Side-chain changes in an antibody Fv against the Act acyl carrier protein

A conserved serine, the attachment point for the phosphopantetheine arm of acyl carrier proteins, sits at one end of the site on the target, the bacterial Act minimal PKS acyl carrier protein. The binder is an antibody Fv. All structures and binding outcomes described here are computed, not measured.

Target: METMTLDDLMRILVECAGSEEGVLSGEDVFDRSFEDLGYDSLALMESAARIKQEFGVSVPDDDITEVETPRSLLDLVNGAITATATAAATVA

Starting design: VH: EVQLVQSGAEVKKPGESLKISCKGSGYSSKGFLIGWVRQMPGKGLEWMGIIDVGRSSTRYSPSFQGQVTISADKSITTAYLQWSSLKASDTAMYYCARYGIFGSGEIDHWGQGTLVTVSS VL: DIVMTQTPLSSPVTLGQPASISCRSSQSLTAKNGISDLYWLQQRPGQPPRLLIYEGSNRFSGVPDRFSGSGAGTDFTLKISRVEAEDVGVYYCMQGYPLPYTFGGGTKVEIK

Structure prediction before any mutation:
Amino acid sequence: METMTLDDLMRILVECAGSEEGVLSGEDVFDRSFEDLGYDSLALMESAARIKQEFGVSVPDDDITEVETPRSLLDLVNGAITATATAAATVA
Amino acid sequence: EVQLVQSGAEVKKPGESLKISCKGSGYSSKGFLIGWVRQMPGKGLEWMGIIDVGRSSTRYSPSFQGQVTISADKSITTAYLQWSSLKASDTAMYYCARYGIFGSGEIDHWGQGTLVTVSS
Amino acid sequence: DIVMTQTPLSSPVTLGQPASISCRSSQSLTAKNGISDLYWLQQRPGQPPRLLIYEGSNRFSGVPDRFSGSGAGTDFTLKISRVEAEDVGVYYCMQGYPLPYTFGGGTKVEIK
Repeated sequence: METMTLDDLMRILVECAGSEEGVLSGEDVFDRSFEDLGYDSLALMESAARIKQEFGVSVPDDDITEVETPRSLLDLVNGAITATATAAATVA
Repeated sequence: EVQLVQSGAEVKKPGESLKISCKGSGYSSKGFLIGWVRQMPGKGLEWMGIIDVGRSSTRYSPSFQGQVTISADKSITTAYLQWSSLKASDTAMYYCARYGIFGSGEIDHWGQGTLVTVSS
Repeated sequence: DIVMTQTPLSSPVTLGQPASISCRSSQSLTAKNGISDLYWLQQRPGQPPRLLIYEGSNRFSGVPDRFSGSGAGTDFTLKISRVEAEDVGVYYCMQGYPLPYTFGGGTKVEIK
């Protein structure tokens, strides 16, 4: 079961939103808000689509989900990866 | 509960300008993405573009780039679709739709539609 | 842009009989682990569209289980196991990555 790393997430964010400022380098960025990092909702939408494609993860989005930081996005994605693996195992 | 309320139907002549609106309510205020979809009479759906209402950053379908302007007023949570000079071929139903951030490509709420009729 | 091609254009169906709608994309929509960026929408007469199926095969909340999505790669299918009167309308497939989003041309389901 392969989970997404913070490095994976930062790479995707840079690739999808561009690297205008290079803000997404270093370990301190994963607890900063996406707003502070200069990402808008459209950039996050494109990044989420890329994550779904690369990791094959199905993540529920029943409401406006507040994804505030790279860490919270990473936790959400990795939780969904675990749930997908559990569903596949129960098919027997 | 999220609601999208669009402005009323419009009857216009070729060459006139028009701005229609889509007002959102009932959302949690983070990440308000509104897209516009055209449906010409008896035809299918066409994605026109999307705006982040908070920052007014936009993306257009190549087919609509330069043909319309998508804009927003975040103070009233409203997105707009605007023509500087209408053509008869702009006659269509226009829907706004809200996109979920994480559900990329998933359109989970739709406005009621705004019928635009352009005729001499 | 990804081209989405739907068949048939019209599907007249007797009440209680199945309907099957095909969608083909110009590129593979299927990610690792088999999840597809393919969505099915229903538009009843005089109404805005609504989501039926997301990610190729998952029914959206409140969608009856007579609707099912299947397929992978470039070929996808929406099936209605037993068509009811309320199922009359136009069905669209849509790809959800990358931008611009693109729709199939629609398939009209009607009662004959």

Numbering is sequential along each chain. Binder residues are marked heavy or light, and unmarked residues belong to the target. Initially, heavy CDR-H1 and CDR-H2 cover that serine, Ser41, and its neighbours, CDR-H3 reaches Ala48, Val59 and Asp61, and the light chain lies around Lys52 and Gln53. Each mutant is made from and compared with the baseline, the best design so far, and its changes are kept only if it ranks higher.

Mutant 1. Heavy Leu33His, heavy Ser57Phe and light Ala31Phe replace, respectively, a leucine against Ser41, Leu42 and Met45, a hydrogen-bond partner of Asp40, and an alanine against Gln53. The mutant ranks far lower and has no reliable pose. Three new rings may crowd the interface.

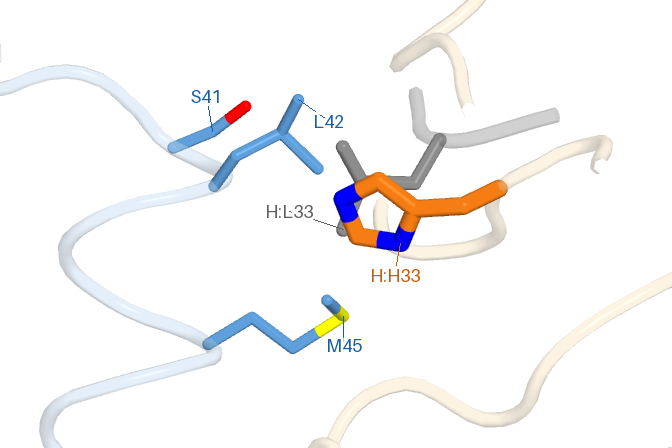
Heavy Leu33His beside Ser41, Leu42 and Met45, with the old side chain gray, the new one orange and target residues blue. Throughout, dashed lines are the polar contacts of just the one model drawn; a bond that most other predictions lack is treated as absent in the text.

Mutant 2. Heavy Phe102Trp enlarges the ring touching Ala48, Val59 and Leu73, while light Ala31Asp and light Ile35Asn alter contacts with Gln53 and with Lys52, Gly56 and Ser58. Predicted binding is weaker, and the pose is uncertain. Making two nonpolar light-chain contacts polar may be the cost.

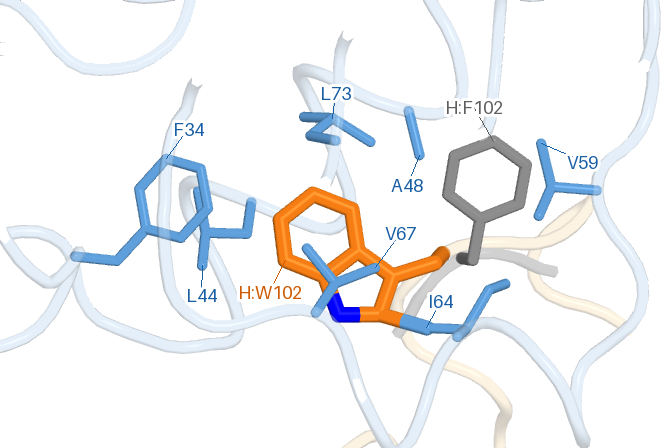
Heavy Phe102Trp with Ala48, Val59, Ile64 and Leu73.

Mutant 3. Heavy Leu33Met and heavy Ile101Lys change residues that together cover Ser41, Leu42, Leu44 and Met45, and light Lys32Asp reverses a charge grazing Gln53 and Glu54. The rank is about the same, so the baseline stays. In a shifted pose, heavy Met33 keeps only Leu42, heavy Lys101 brushes Asp61, and light Asp32 has no lasting partner. New packing by heavy Ser57 and heavy Phe102 may compensate.

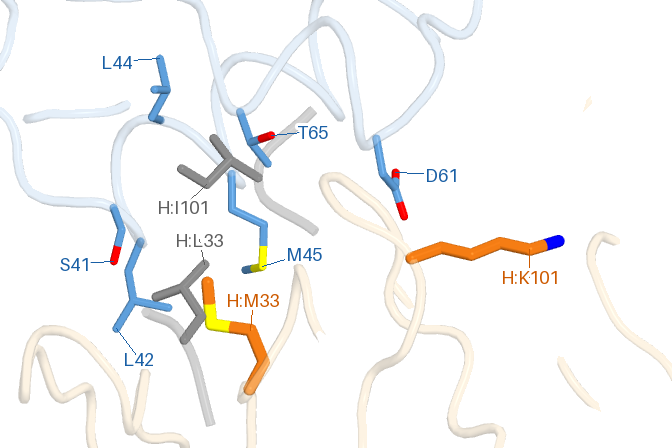
Heavy Leu33Met and heavy Ile101Lys with Ser41, Leu42, Leu44 and Asp61.

Mutant 4. Heavy Asp52Asn neutralizes a residue bonded to the Ser41 backbone near Asp40, heavy Arg55Leu replaces a contact with Glu35, Tyr39 and Asp40, and heavy Phe102Tyr adds a hydroxyl to the ring against Ala48, Val59 and Leu73. This combination ranks lower and cannot be placed confidently. Any relief of repulsion from Asp40 is apparently outweighed.

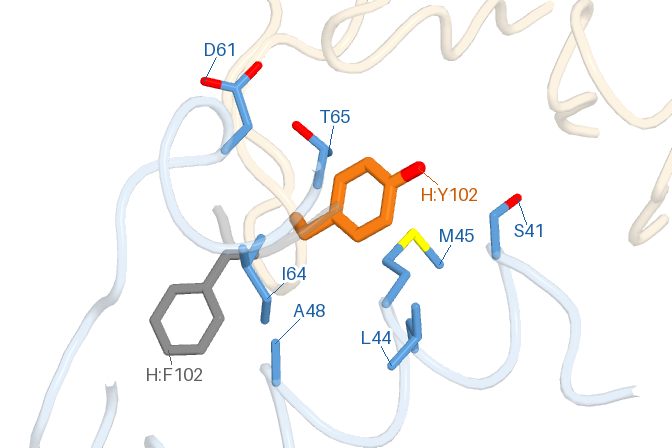
Heavy Phe102Tyr with Leu44, Met45, Ala48 and Asp61.

Mutant 5. Heavy Ile50Gly removes a side chain lying on Leu42 and Met45, light Glu55Gln neutralizes a partner of Lys52 and Ser58, and light Gly96Val enlarges a residue without steady target contact. Binding is predicted to be much weaker. No dependable pose emerges, but lost packing and loss of the Lys52 salt bridge are plausible causes.

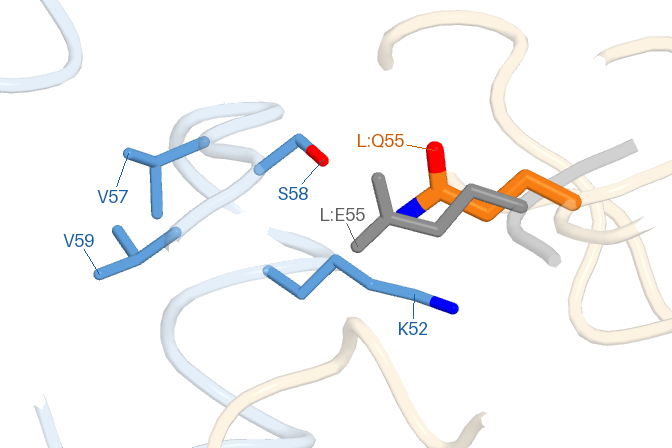
Light Glu55Gln with Lys52 and Ser58.

Mutant 6. Heavy Leu33Asp puts a charge where leucine meets Ser41, Leu42 and Met45. It comes with heavy Ser104Ile, at a position lacking steady contact, and light Ile35Leu, against Lys52, Gly56 and Ser58. The mutant ranks lower, with its pose unresolved. A carboxylate probably suits the nonpolar Leu42 and Met45 poorly.

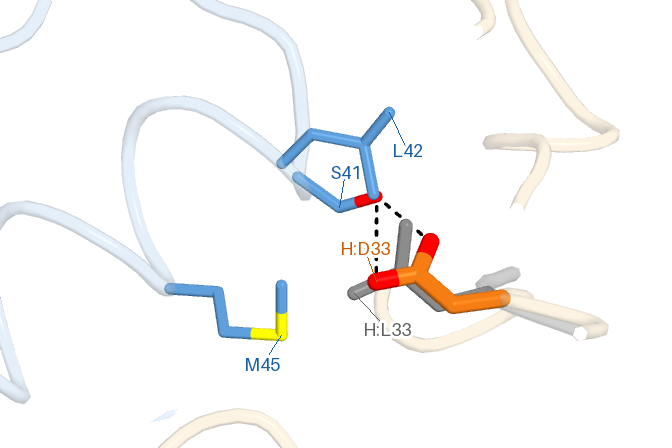
Heavy Leu33Asp with Ser41, Leu42 and Met45.

Mutant 7. Heavy Gly31Ile, heavy Ile101Phe and heavy Phe102Trp enlarge a glycine grazing Ser41, an isoleucine on Ser41 and Leu44, and the ring on Ala48, Val59 and Leu73. The mutant is predicted to bind more tightly and becomes the baseline. The pose shifts: heavy Ile31 meets Asp61 and Thr65, and heavy Phe101 covers Leu44, Met45, Asp61 and Ile64. Heavy Trp102 lies among Ala48, Ile51, Lys52, Ser58, Val59 and Ile64, hydrogen-bonding to the Val59 backbone as phenylalanine's ring cannot. Together they probably fill this largely nonpolar surface better.

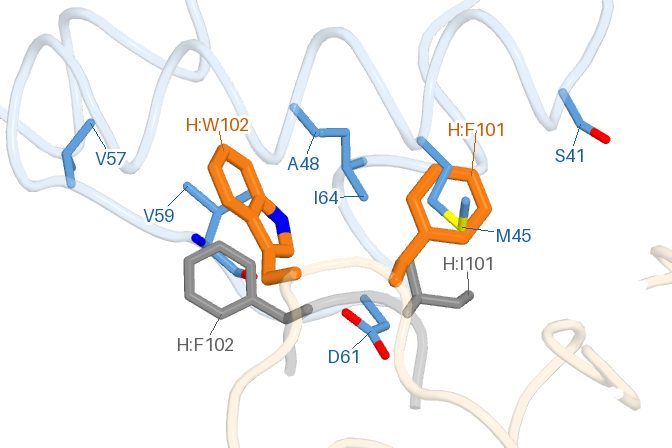
Heavy Phe102Trp and heavy Ile101Phe with Met45, Ala48, Val59 and Ile64.

Mutant 8. Light Tyr97Lys replaces a ring against Ala49, Arg50 and Gln53, and light Leu99Lys a leucine against Met45 and Glu46. The pair ranks lower. Light Lys97 only skims Gln53 and light Lys99 finds no steady partner, suggesting that lost packing along the helix is responsible.

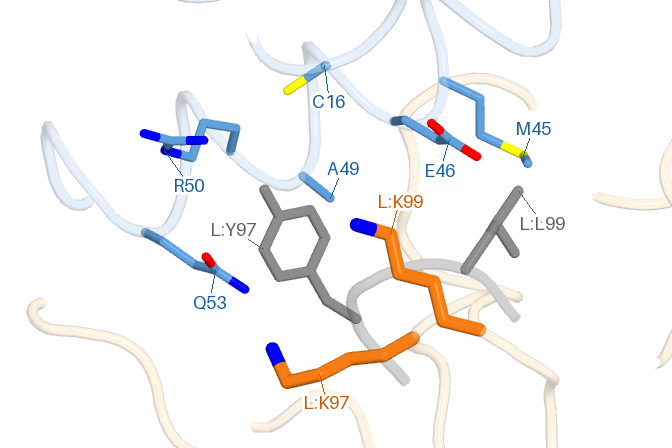
Light Tyr97Lys and light Leu99Lys with Met45, Glu46, Ala49 and Gln53.

Mutant 9. Heavy Ile31Thr alters the contact with Asp61 and Thr65, heavy Ile50Asp a marginal one with Leu42, and heavy Arg59Lys a residue that rests on Leu42 and salt-bridges Asp40 and Glu46. Predicted binding is far weaker, with no trustworthy pose. Lysine may span the two acids less well, and an added acid may be repelled.

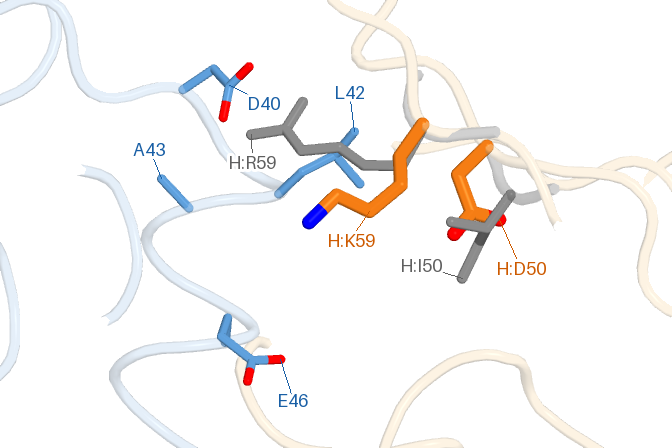
Heavy Arg59Lys and heavy Ile50Asp with Asp40, Leu42 and Glu46.

Mutant 10. Heavy Ile31Val shortens the side chain on Asp61 and Thr65, and light Leu99Tyr enlarges the one on Met45 and Glu46. The rank is essentially unchanged, and neither is kept. Light Tyr99 retains both partners, while heavy Val31 loses its own. Gains elsewhere, including heavy Ile50 against Leu42, may offset this.

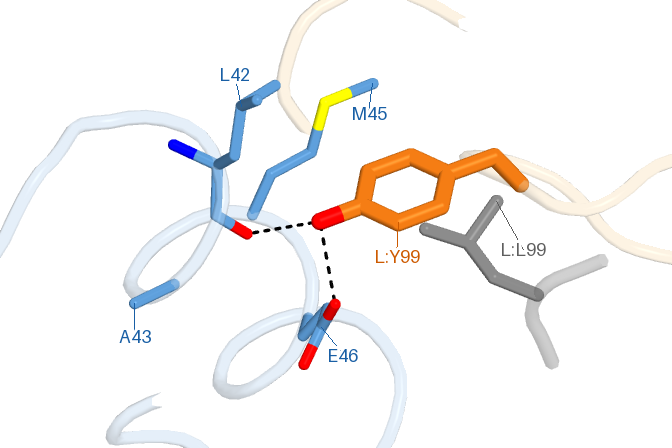
Light Leu99Tyr with Met45 and Glu46.

Mutant 11. Heavy Lys30Tyr and heavy Arg59Asn remove the positive charges paired with Glu66 and with Asp40 and Glu46, while light Leu99Val trims the residue on Met45 and Glu46. This mutant ranks far lower. Its pose is undetermined, though giving up salt bridges to an acidic target is a likely cause.

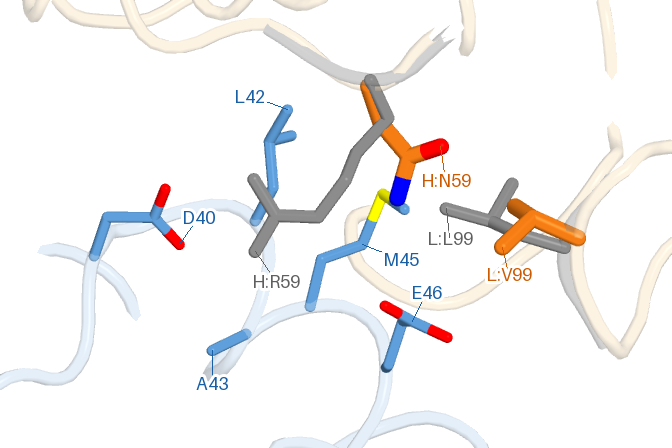
Heavy Arg59Asn and light Leu99Val with Asp40, Met45 and Glu46.

Mutant 12. Heavy Ser57Val changes a residue against Asp40 and Leu42, and heavy Glu106His and heavy Ile107Asn change CDR-H3 positions without steady target contact. The result ranks higher and is the new baseline. Heavy Val57 keeps the same partners and the other two still have none, but heavy Trp102 trades Ser58 for Leu73 and Leu76. Direct contacts do not explain the gain, which may reflect a reseated loop or reduced negative charge.

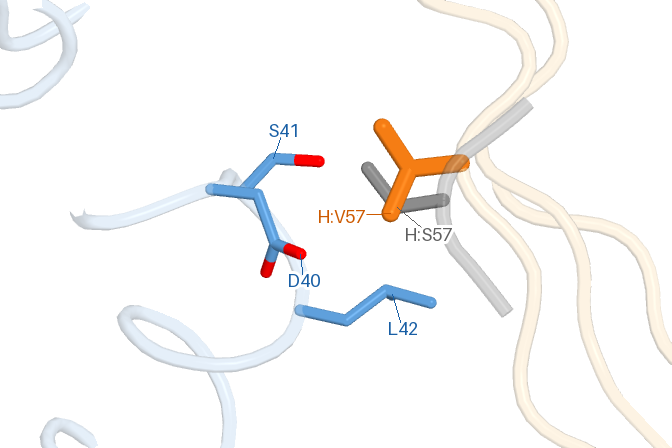
Heavy Ser57Val with Asp40, Ser41 and Leu42.

Mutant 13. Heavy Leu33Trp enlarges a residue now only brushing Leu42 and Met45, and light Leu99Lys replaces the leucine on Met45 and Glu46. The mutant is predicted to bind more weakly. Heavy Trp33 reaches Ser41 and Met45, and light Lys99 salt-bridges Glu46 but leaves Met45. The ion pair may not repay the lost nonpolar contact.

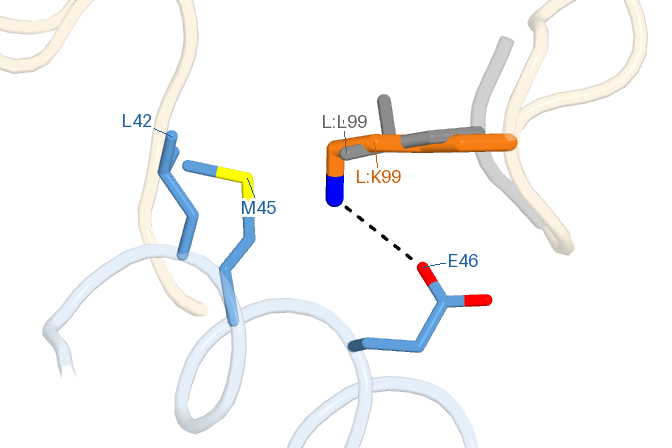
Light Leu99Lys with Leu42, Met45 and Glu46.

Mutant 14. Heavy Gly105Arg adds a side chain where the backbone bonds to Asp61, and light Asp37Gln neutralizes a residue salt-bridged to Lys52 and hydrogen-bonded to Gln53. Predicted binding is tighter, and both changes enter the baseline. Heavy Arg105 keeps the backbone bond and pairs with Asp62. Light Gln37 lies against Ala49, Lys52 and Gln53, bonding to Gln53 and the Ala49 backbone. These additions apparently outweigh the lost salt bridge.

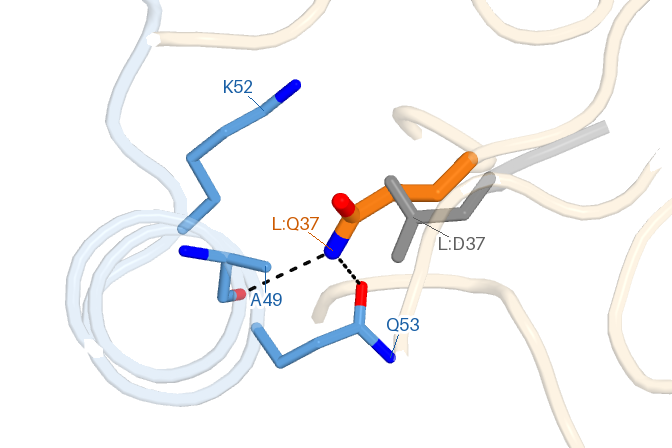
Light Asp37Gln with Ala49, Lys52 and Gln53.

Mutant 15. Heavy Arg105Asp reverses the charge beside Asp61 and Asp62, light Ala31Leu enlarges a contact with Gln53, and light Leu99Met alters the one with Met45 and Glu46. The mutant ranks lower. Light Leu31 adds Arg50, but light Met99 loses Met45, heavy Trp102 leaves Leu73, Leu76 and Val77, and heavy Asp105 sits near Asp61. Repulsion and lost packing probably both contribute.

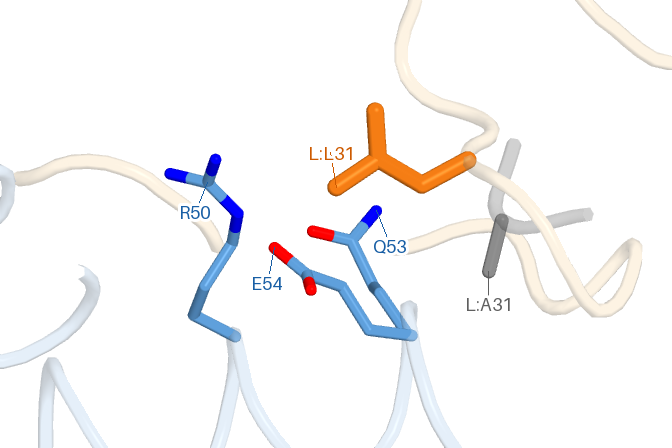
Light Ala31Leu with Arg50, Gln53 and Glu54.

Mutant 16. Heavy Arg59Phe replaces the arginine on Asp40 and Leu42, while light Ala31Thr and light Asn33Phe alter partners of Gln53 and Gly56. Weaker binding is predicted. Heavy Phe59 scarcely reaches Leu42, light Thr31 stays on Gln53, and light Phe33 spreads over Glu54, Phe55 and Gly56. That packing seemingly cannot replace the Asp40 salt bridge and the hydrogen bonds to Gln53 and Gly56.

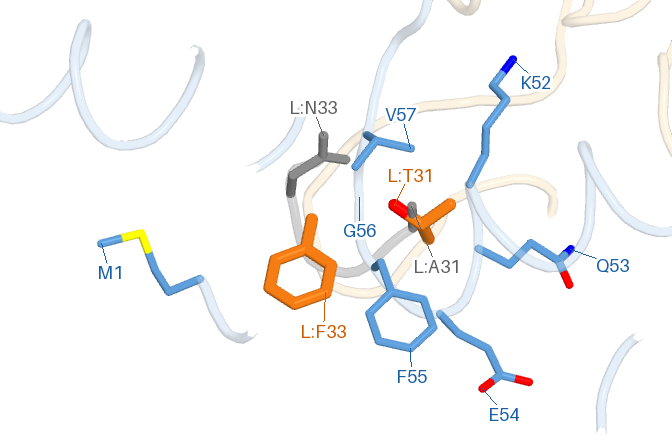
Light Asn33Phe and light Ala31Thr with Gln53, Glu54, Phe55 and Gly56.

Mutant 17. Heavy Asp52Asn changes a hydrogen-bond partner of Ser41, heavy Gly100Arg a glycine grazing Met45 and Asp61, and light Leu99Tyr the leucine on Met45 and Glu46. The mutant ranks far lower and lacks a reliable pose. Since mutant 10 tolerates the tyrosine, the heavy-chain changes are the likelier cause.

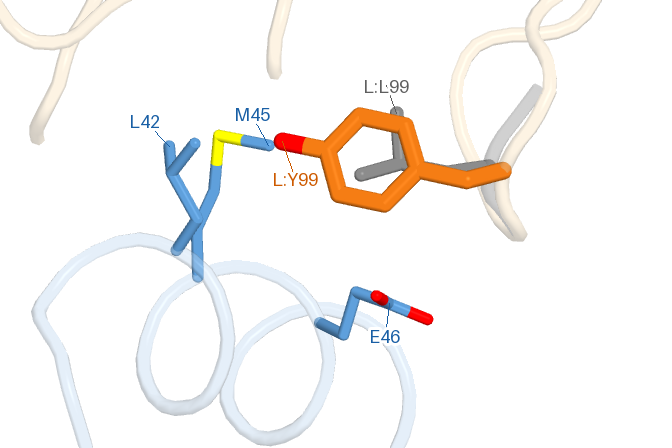
Light Leu99Tyr with Leu42, Met45 and Glu46.

Mutant 18. Heavy Gly100Tyr puts a ring at the same glycine, while light Ala31His and light Lys32Phe replace residues that touch and graze Gln53, respectively. Predicted binding is much weaker, and no pose is convincing. There may be too little room for the added bulk.

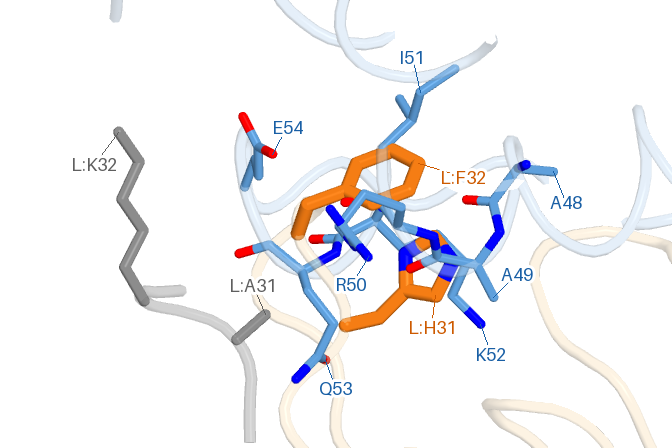
Light Lys32Phe and light Ala31His with Arg50, Gln53 and Glu54.

The best design is mutant 14, which ranks far higher than the start and has a moderately confident predicted interface. It carries heavy Gly31Ile, Ser57Val, Ile101Phe, Phe102Trp, Gly105Arg, Glu106His and Ile107Asn, together with light Asp37Gln.

Final design: VH: EVQLVQSGAEVKKPGESLKISCKGSGYSSKIFLIGWVRQMPGKGLEWMGIIDVGRSVTRYSPSFQGQVTISADKSITTAYLQWSSLKASDTAMYYCARYGFWGSRHNDHWGQGTLVTVSS VL: DIVMTQTPLSSPVTLGQPASISCRSSQSLTAKNGISQLYWLQQRPGQPPRLLIYEGSNRFSGVPDRFSGSGAGTDFTLKISRVEAEDVGVYYCMQGYPLPYTFGGGTKVEIK

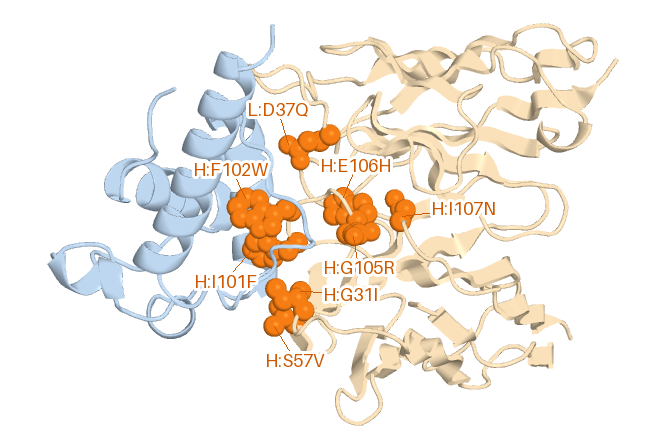
The final complex, with the target pale blue, the binder pale orange and side chains that differ from the start as orange spheres.

No change is tested alone, so preferences at single positions are inferences. The predictions favor large aromatics at the centre: heavy Phe101 on Leu44, Met45 and Ala48, and heavy Trp102 reaching Val59, Leu73, Leu76 and Val77, with the CDR-H3 backbone bonded to Asp61. Around them they favor complementary charges, pairing heavy Lys30 with Glu66, heavy Arg59 with Asp40, heavy Arg105 with Asp62 and light Glu55 with Lys52. Along the helix from Met45 to Gln53, they favor uncharged packing from light Gln37, light Tyr97 and leucine or tyrosine at light 99. They disfavor mutants that replace heavy Arg59, put acids at heavy 33, 50 or 105, put lysine at light 97 or 99, or enlarge heavy Gly100 or light Ala31.